# Side-chain swaps in an antibody Fv against a DUF86 domain-containing protein

The target is a DUF86 domain-containing protein from a Methanosarcinales archaeon.

Target sequence: MENDYFRKSVEFLERGKKEYEDGIKERDTIKIREGCEKIFHSFVELSNGILREHGIQLPTNHKERSKVLDTFGLDTTYDWIKERLHDTCYYGEVIDTKWLKKAIDTVEEEINRWRSR

Starting Fv, numbered sequentially along each chain: VH: DVQLQESGPSLVKPSQTLSLTCSVTGDSIFFNSWSWIRKFPGNRLEYMGYVGFEDQTGYNPSLKSRISITRDTSKNQYYLDLNSVTTEDTATYYCANLALDYWGQGTLVTVSA VL: DIVLTQSPATLSVTPGNSVSLSCRASQSVSMDLHWYQQKSHESPRLLIKYISERESGIPSRFRGRGRGTRFRLSINSVETEDFGMYFCQQDKNGKYTFGGGTKLEIK

Backbone model:
Amino acid sequence: MENDYFRKSVEFLERGKKEYEDGIKERDTIKIREGCEKIFHSFVELSNGILREHGIQLPTNHKERSKVLDTFGLDTTYDWIKERLHDTCYYGEVIDTKWLKKAIDTVEEEINRWRSR
Amino acid sequence: DVQLQESGPSLVKPSQTLSLTCSVTGDSIFFNSWSWIRKFPGNRLEYMGYVGFEDQTGYNPSLKSRISITRDTSKNQYYLDLNSVTTEDTATYYCANLALDYWGQGTLVTVSA
Amino acid sequence: DIVLTQSPATLSVTPGNSVSLSCRASQSVSMDLHWYQQKSHESPRLLIKYISERESGIPSRFRGRGRGTRFRLSINSVETEDFGMYFCQQDKNGKYTFGGGTKLEIK
Repeated sequence: MENDYFRKSVEFLERGKKEYEDGIKERDTIKIREGCEKIFHSFVELSNGILREHGIQLPTNHKERSKVLDTFGLDTTYDWIKERLHDTCYYGEVIDTKWLKKAIDTVEEEINRWRSR
Repeated sequence: DVQLQESGPSLVKPSQTLSLTCSVTGDSIFFNSWSWIRKFPGNRLEYMGYVGFEDQTGYNPSLKSRISITRDTSKNQYYLDLNSVTTEDTATYYCANLALDYWGQGTLVTVSA
Repeated sequence: DIVLTQSPATLSVTPGNSVSLSCRASQSVSMDLHWYQQKSHESPRLLIKYISERESGIPSRFRGRGRGTRFRLSINSVETEDFGMYFCQQDKNGKYTFGGGTKLEIK
């Protein structure tokens, strides 16, 4: 049975992808950037679900989150997803659909992997 | 498929501005980011910079005082201007997308008196 | 800037033998390490993206591996069309640098 964090991760991913795709169609950079941030947050929620399953206290910042995710082999993936979706797309306003698609697909693949356990 | 084609002069005199055009077919340049790269004699590659959405740019710091990358979405083209060239700017210039998986053919530009 | 150091500068090999090319980064590049081939009079060609993902159409004899700061490109059973220049490239934080290249030549 999924905990609430895993359920939230799927909800953020679905909403984020729709907002991103709508932003591309509408040429609306606010929607694109907000989509990127929601997709990043979907991975944050996935990581919260994993940590809660293992009785680990949830981190309060990026550095601590990356560190605790090392136990699950997800620290470099988390850092990379944050760089592309949060730092570059949302805050940096650099938009390249092929470049961002790799990050979006990576988030989706990890969520699906952990859901299908 | 996306195709990129460089055009411009093959010979430029020192102190002049090197100006190149990249024509893109098979996709609109509107949203994505588009790069210039050069290869020096001796096979060293240098990333020069990009132009992207809303004309945002990112330049190699070593070129920042001399480089300008611009675009014209109505022509589906983007451009390189490199000011105050010297013989050290002799290179093959490539246009490419930001992910660097689509490249133009390259154009050799010689800087010589 | 992140410096990528490739070694060796030149690698001589008899076709049919296997080789391994090295790329070392001055600091971690996360997943953002890619490999390019460039033959004479051609544009660079993406071989491997994100450390180990072969680009479409790239033969399986090309394999990438590594993590952190140390990366390798392996070519199993080198073929005559494989000779040329090989470059590693990183784009961490949207900042692009290339290695100095390894020339693969016939022994």

All structures and outcomes here reflect how a prediction model sees the interface, and none comes from an experiment.

1. The first step puts serine in place of heavy Phe31, which rests against target Ile24, Arg27 and Ile32. The swap is predicted to be neutral, so the starting design remains the parent. Serine keeps only the Ile24 contact, but heavy Phe53 now reaches target Ile32, which may offset the missing ring.

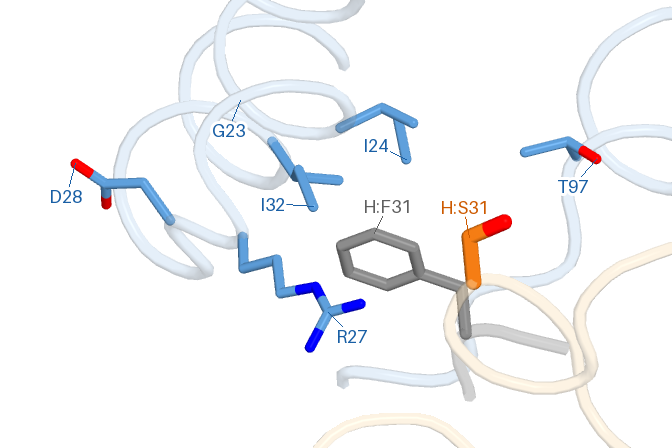
Serine (orange) in place of heavy Phe31 (gray), with target residues in blue, including Ile24, Arg27 and Ile32. Here and below, any dashes link polar atoms that lie close in one sampled model; a bond that most other predictions lack is treated as absent in the text.

2. Asparagine replaces heavy Gln56, which lies against target Glu93, and glutamine replaces light Glu53, which forms a salt bridge with target Lys102. Predicted affinity falls, and both swaps are dropped. Asn56 hydrogen-bonds to the Glu93 backbone, and Gln53 to Lys102. Trading a charge pair for a neutral bond is a plausible cost, though either swap could be responsible.

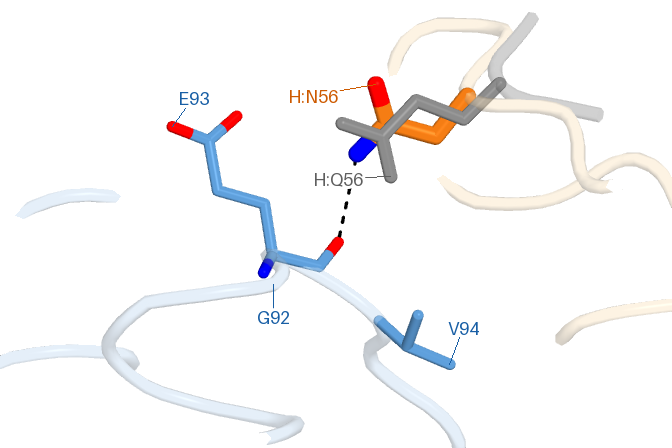
Asparagine in place of heavy Gln56, with target Gly92, Glu93 and Val94.

3. Glutamate goes in place of heavy Asp101, which leans on target Lys98 and pairs with its charge. The variant scores level with the parent and is not kept. The longer acid only grazes Lys98, while heavy Tyr102 gains a hydrogen bond to that lysine, perhaps making up for the lost salt bridge.

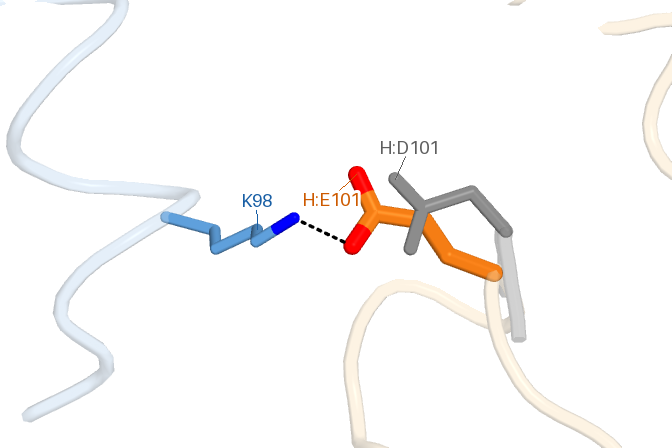
Glutamate in place of heavy Asp101, with target Lys98.

4. Light Lys92, in marginal contact with target Glu83, becomes aspartate. Predicted affinity holds steady, and the parent stays. Light Asp92 and Asp91 now both sit near the negative Glu83, and light Tyr50 loses its contacts with target Arg84. These changes look unfavorable, so they do not explain the outcome.

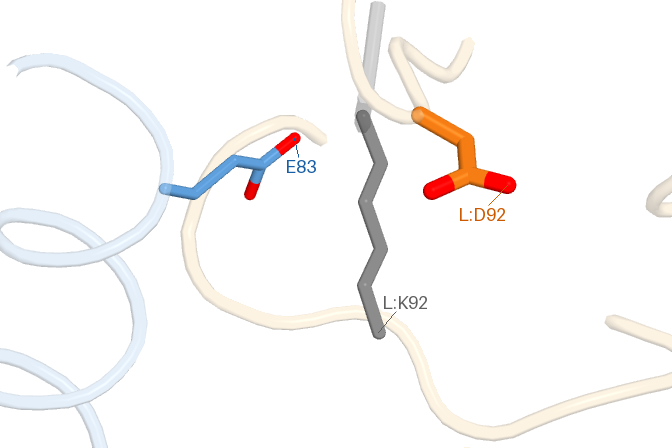
Aspartate in place of light Lys92, with target Glu83.

5. This step tries asparagine in place of heavy Tyr50, which just brushes target Val94. It is expected neither to help nor to hurt, and is set aside. Asn50 finds no lasting partner, light Tyr50 stops packing against target Arg84, and light Asp91 loses its hydrogen bond to target Trp99. The heavy-chain ring appears dispensable in this parent.

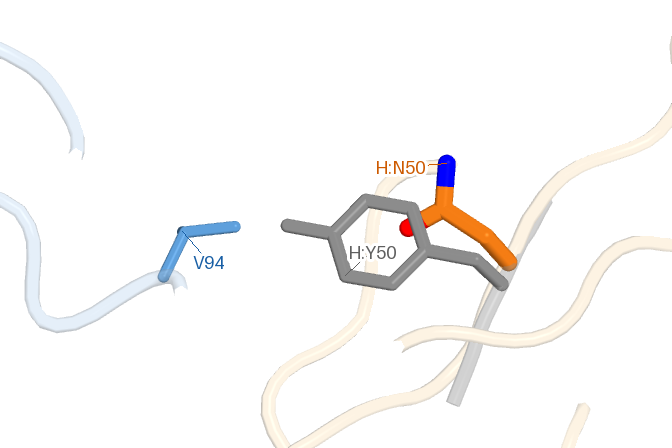
Asparagine in place of heavy Tyr50, with target Val94.

6. Arginine replaces light Met31, which lies against target Trp80, and glutamine replaces light Glu53, the salt-bridge partner of target Lys102. The pair is predicted to destabilize the complex severely and is discarded. The Fv can no longer be placed reliably, so its contacts are unknown. Both swaps make the light chain more positive near target Arg84 and Lys102, which may cause repulsion.

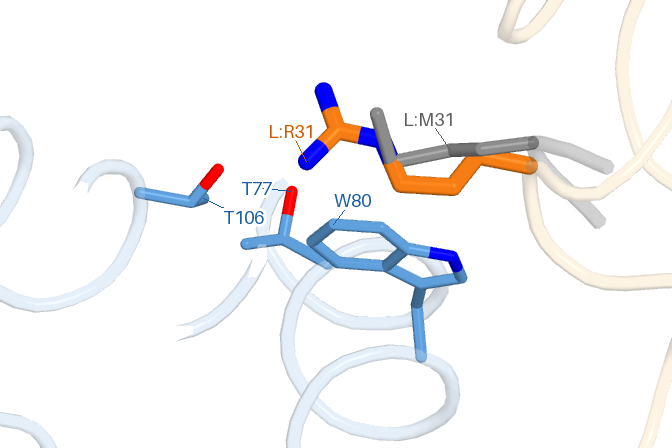
Arginine in place of light Met31, with target Thr77, Trp80 and Thr106.

7. Glutamate goes in place of light Asn93, which touches target Glu83 and hydrogen-bonds to it through its own backbone. The swap is predicted to be neutral, leaving the parent unchanged. Both contacts survive despite the neighboring negative charges, probably because a backbone bond depends little on the side chain.

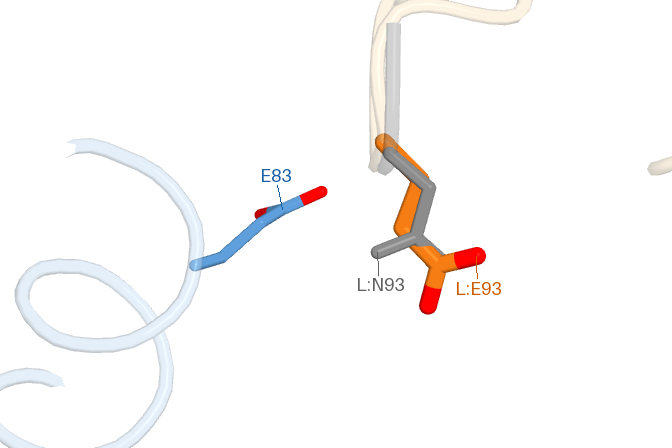
Glutamate in place of light Asn93, with target Glu83.

8. Lysine takes the place of light Tyr50, which nestles against target Trp80, Arg84 and Lys102 and hydrogen-bonds to Arg84. Predicted affinity falls sharply, and the tyrosine stays. No dependable binding arrangement emerges. The likely problem is that lysine removes a broad aromatic surface while adding positive charge beside two basic target residues.

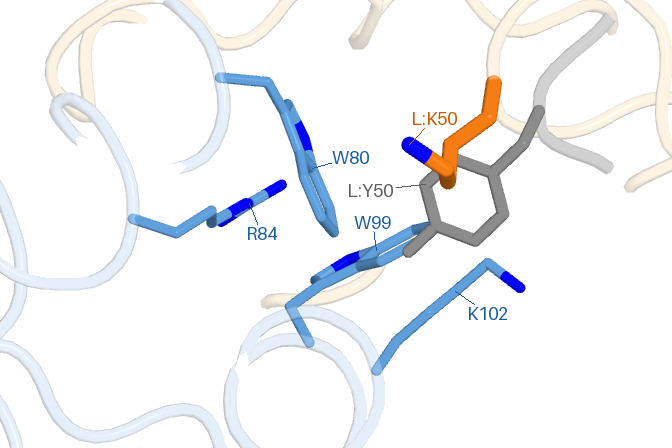
Lysine in place of light Tyr50, with target Trp80, Arg84, Trp99 and Lys102.

9. Threonine replaces heavy Asn32, which contacts target Asp96 and hydrogen-bonds to the backbone and side chain of Thr97. Proline also replaces heavy Ala99, which skims target Trp99. The variant scores below the parent and is dropped. Thr32 loses those bonds, Pro99 only grazes target Lys98, and heavy Leu98 comes away from Asp96 and Trp99. New contacts elsewhere, including heavy Phe31 with Thr97, apparently fail to compensate. Threonine's shorter reach or proline's rigid backbone could each be the cause.

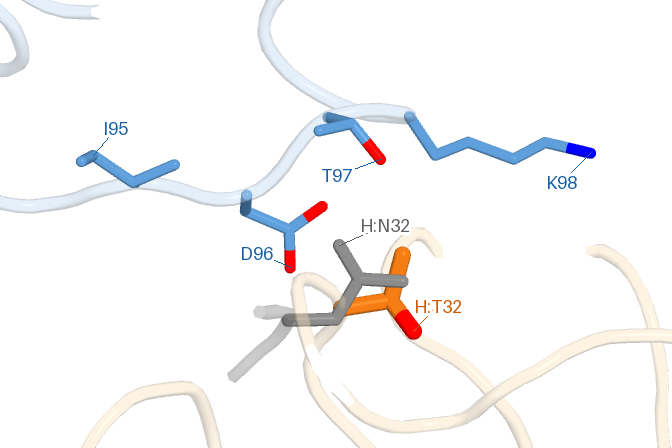
Threonine in place of heavy Asn32, with target Ile95, Asp96, Thr97 and Lys98.

10. Heavy Phe30, which lies against target Arg27, becomes tyrosine. Predicted affinity is essentially unchanged, so the parent stands. Tyrosine makes the same contact, suggesting that either ring suits the arginine and the hydroxyl adds little.

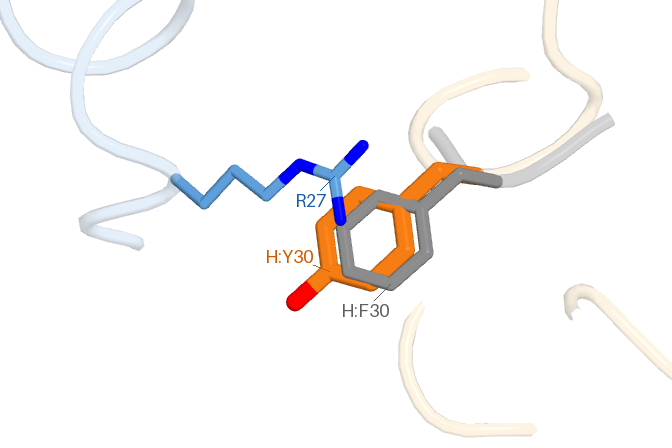
Tyrosine in place of heavy Phe30, with target Arg27.

11. This step puts tyrosine in place of light Glu53, the acid paired with target Lys102. It is expected to hurt greatly and is not kept. The docking becomes too uncertain to read contacts from. Every variant lacking this glutamate scores below the parent, which suggests that its charge matters, and tyrosine's bulk may add to the cost.

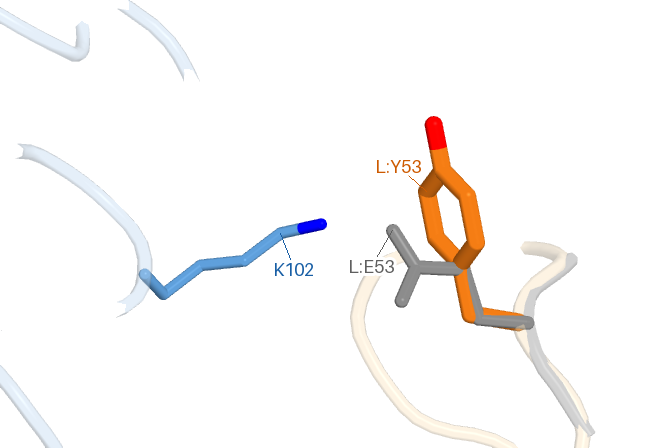
Tyrosine in place of light Glu53, overlaid on the parent's pose, with target Lys102.

12. Alanine replaces heavy Ser33, whose backbone hydrogen-bonds to target Asp96, and aspartate replaces light Tyr50, the ring against target Trp80, Arg84 and Lys102. The pair is predicted to be strongly deleterious and is rejected. The modelled complex has no trustworthy geometry. Neither swap is tested alone, but the result fits step 8 in suggesting that a charge of either sign substitutes poorly for the ring.

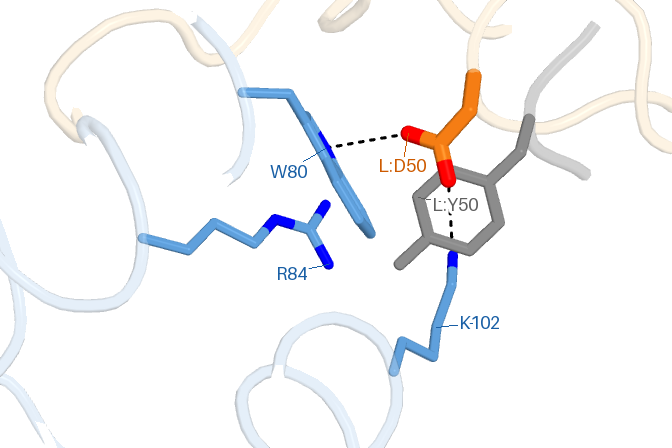
Aspartate in place of light Tyr50, with target Trp80, Arg84 and Lys102.

13. Histidine goes in place of heavy Glu54, which sits near the like charge of target Glu93. The variant scores alongside the parent and is not adopted. His54 lightly touches target Thr29, and light Asp91 loses its hydrogen bond to target Trp99. Either the original repulsion is mild, or the lost bond may cancel its relief.

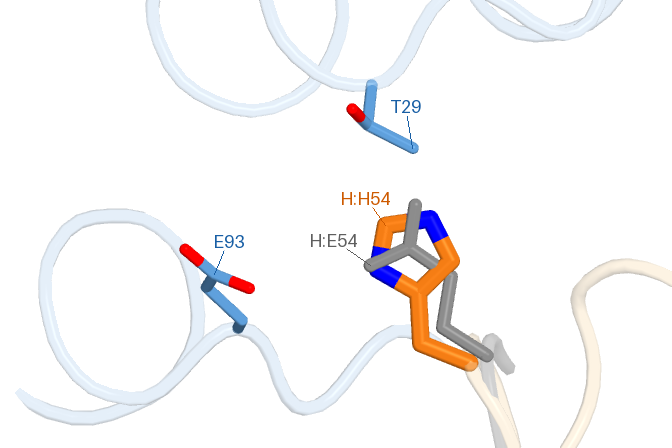
Histidine in place of heavy Glu54, with target Thr29 and Glu93.

14. Heavy Ser33, bonded through its backbone to target Asp96, becomes methionine. The swap is predicted to leave the complex about as stable, and the parent is retained. Met33 keeps the backbone bond and adds contact with target Val94. The main chain seems to matter more here than the side chain.

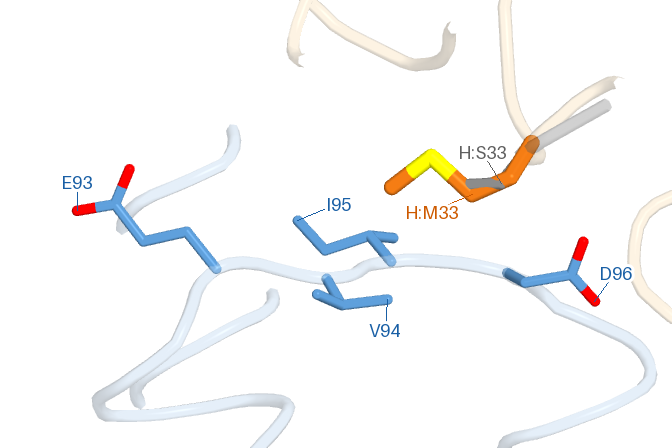
Methionine in place of heavy Ser33, with target Glu93, Val94, Ile95 and Asp96.

15. Methionine goes in place of light Gly94, which has only a glancing contact with target Glu83. Predicted affinity rises sharply, and this variant becomes the parent. Met94 settles against target Thr88 and Trp99. Its flexible, nonpolar side chain probably fills space that glycine leaves empty and buries more of the tryptophan ring.

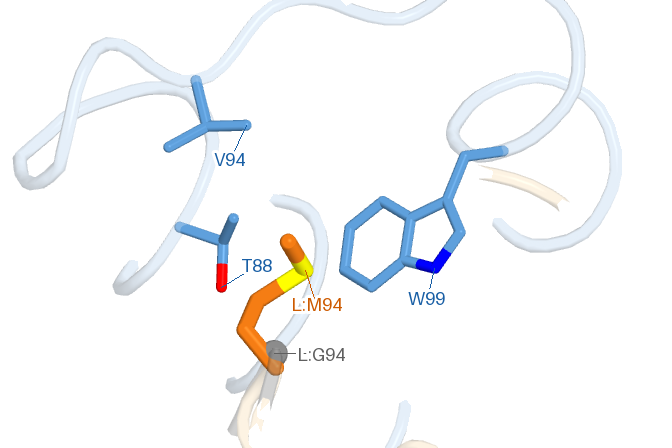
Methionine in place of light Gly94, with target Thr88, Val94 and Trp99.

16. Leucine replaces heavy Phe31, which in this parent touches target Arg27, Thr29 and Ile32, and lysine replaces heavy Gln56, which contacts and hydrogen-bonds to target Glu93. The pair is predicted to be beneficial and is carried forward. Leu31 fits against target Ile24, Arg27 and Ile32, while Lys56 stays against Glu93 and forms a salt bridge. The charge pair, the aliphatic fit or both could account for the gain.

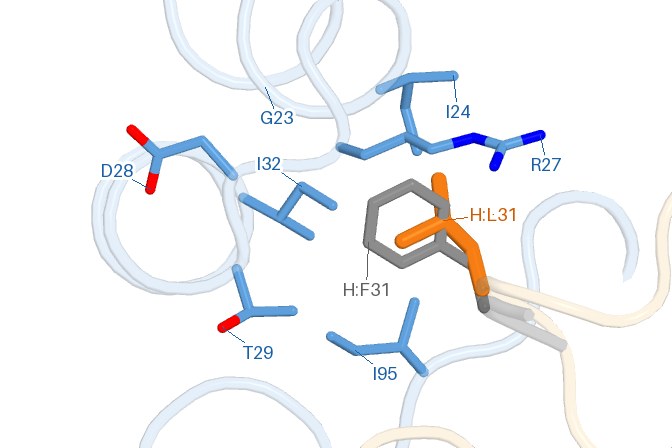
Leucine in place of heavy Phe31, with target residues including Ile24, Arg27, Thr29 and Ile32.

The best design comes from step 16 and combines light Met94 with heavy Leu31 and Lys56. It scores far above the start, and its interface is predicted with confidence.

Final sequence: VH: DVQLQESGPSLVKPSQTLSLTCSVTGDSIFLNSWSWIRKFPGNRLEYMGYVGFEDKTGYNPSLKSRISITRDTSKNQYYLDLNSVTTEDTATYYCANLALDYWGQGTLVTVSA VL: DIVLTQSPATLSVTPGNSVSLSCRASQSVSMDLHWYQQKSHESPRLLIKYISERESGIPSRFRGRGRGTRFRLSINSVETEDFGMYFCQQDKNMKYTFGGGTKLEIK

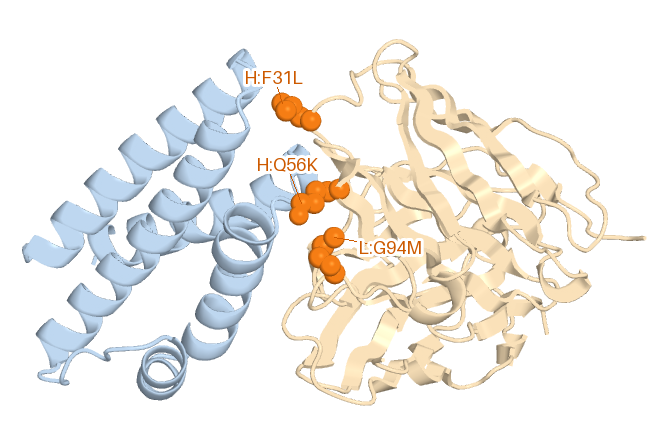
The final complex, with the target pale blue, the binder pale orange and side chains that differ from the start as orange spheres.

Against this target, the predictions favor a light chain that combines packing with matched charges. Light 94 benefits from a nonpolar side chain, here methionine, that reaches target Thr88 and Trp99, the only gain traced to a single swap. Light 50 appears to need its aromatic ring against target Trp80, Arg84 and Lys102, and light 53 an acid for Lys102. Light Asp32 and Asp91 also form salt bridges with target Arg84, though neither is varied.

On the heavy chain, the predictions favor leucine at 31 against target Ile24 and Ile32 together with lysine at 56 opposite target Glu93. Heavy Asn32, bonded to target Thr97, and heavy Leu98, against target Asp96 and Trp99, look worth preserving, although that evidence comes from a paired swap. Heavy 30, 33, 50, 54 and 101 and light 92 and 93 each accept a single swap without predicted gain.

The changes to avoid are a charged residue at light 50 and loss of the acid at light 53. Arginine at light 31, threonine at heavy 32, asparagine at heavy 56 and proline at heavy 99 are also suspect, though each is seen only alongside another swap.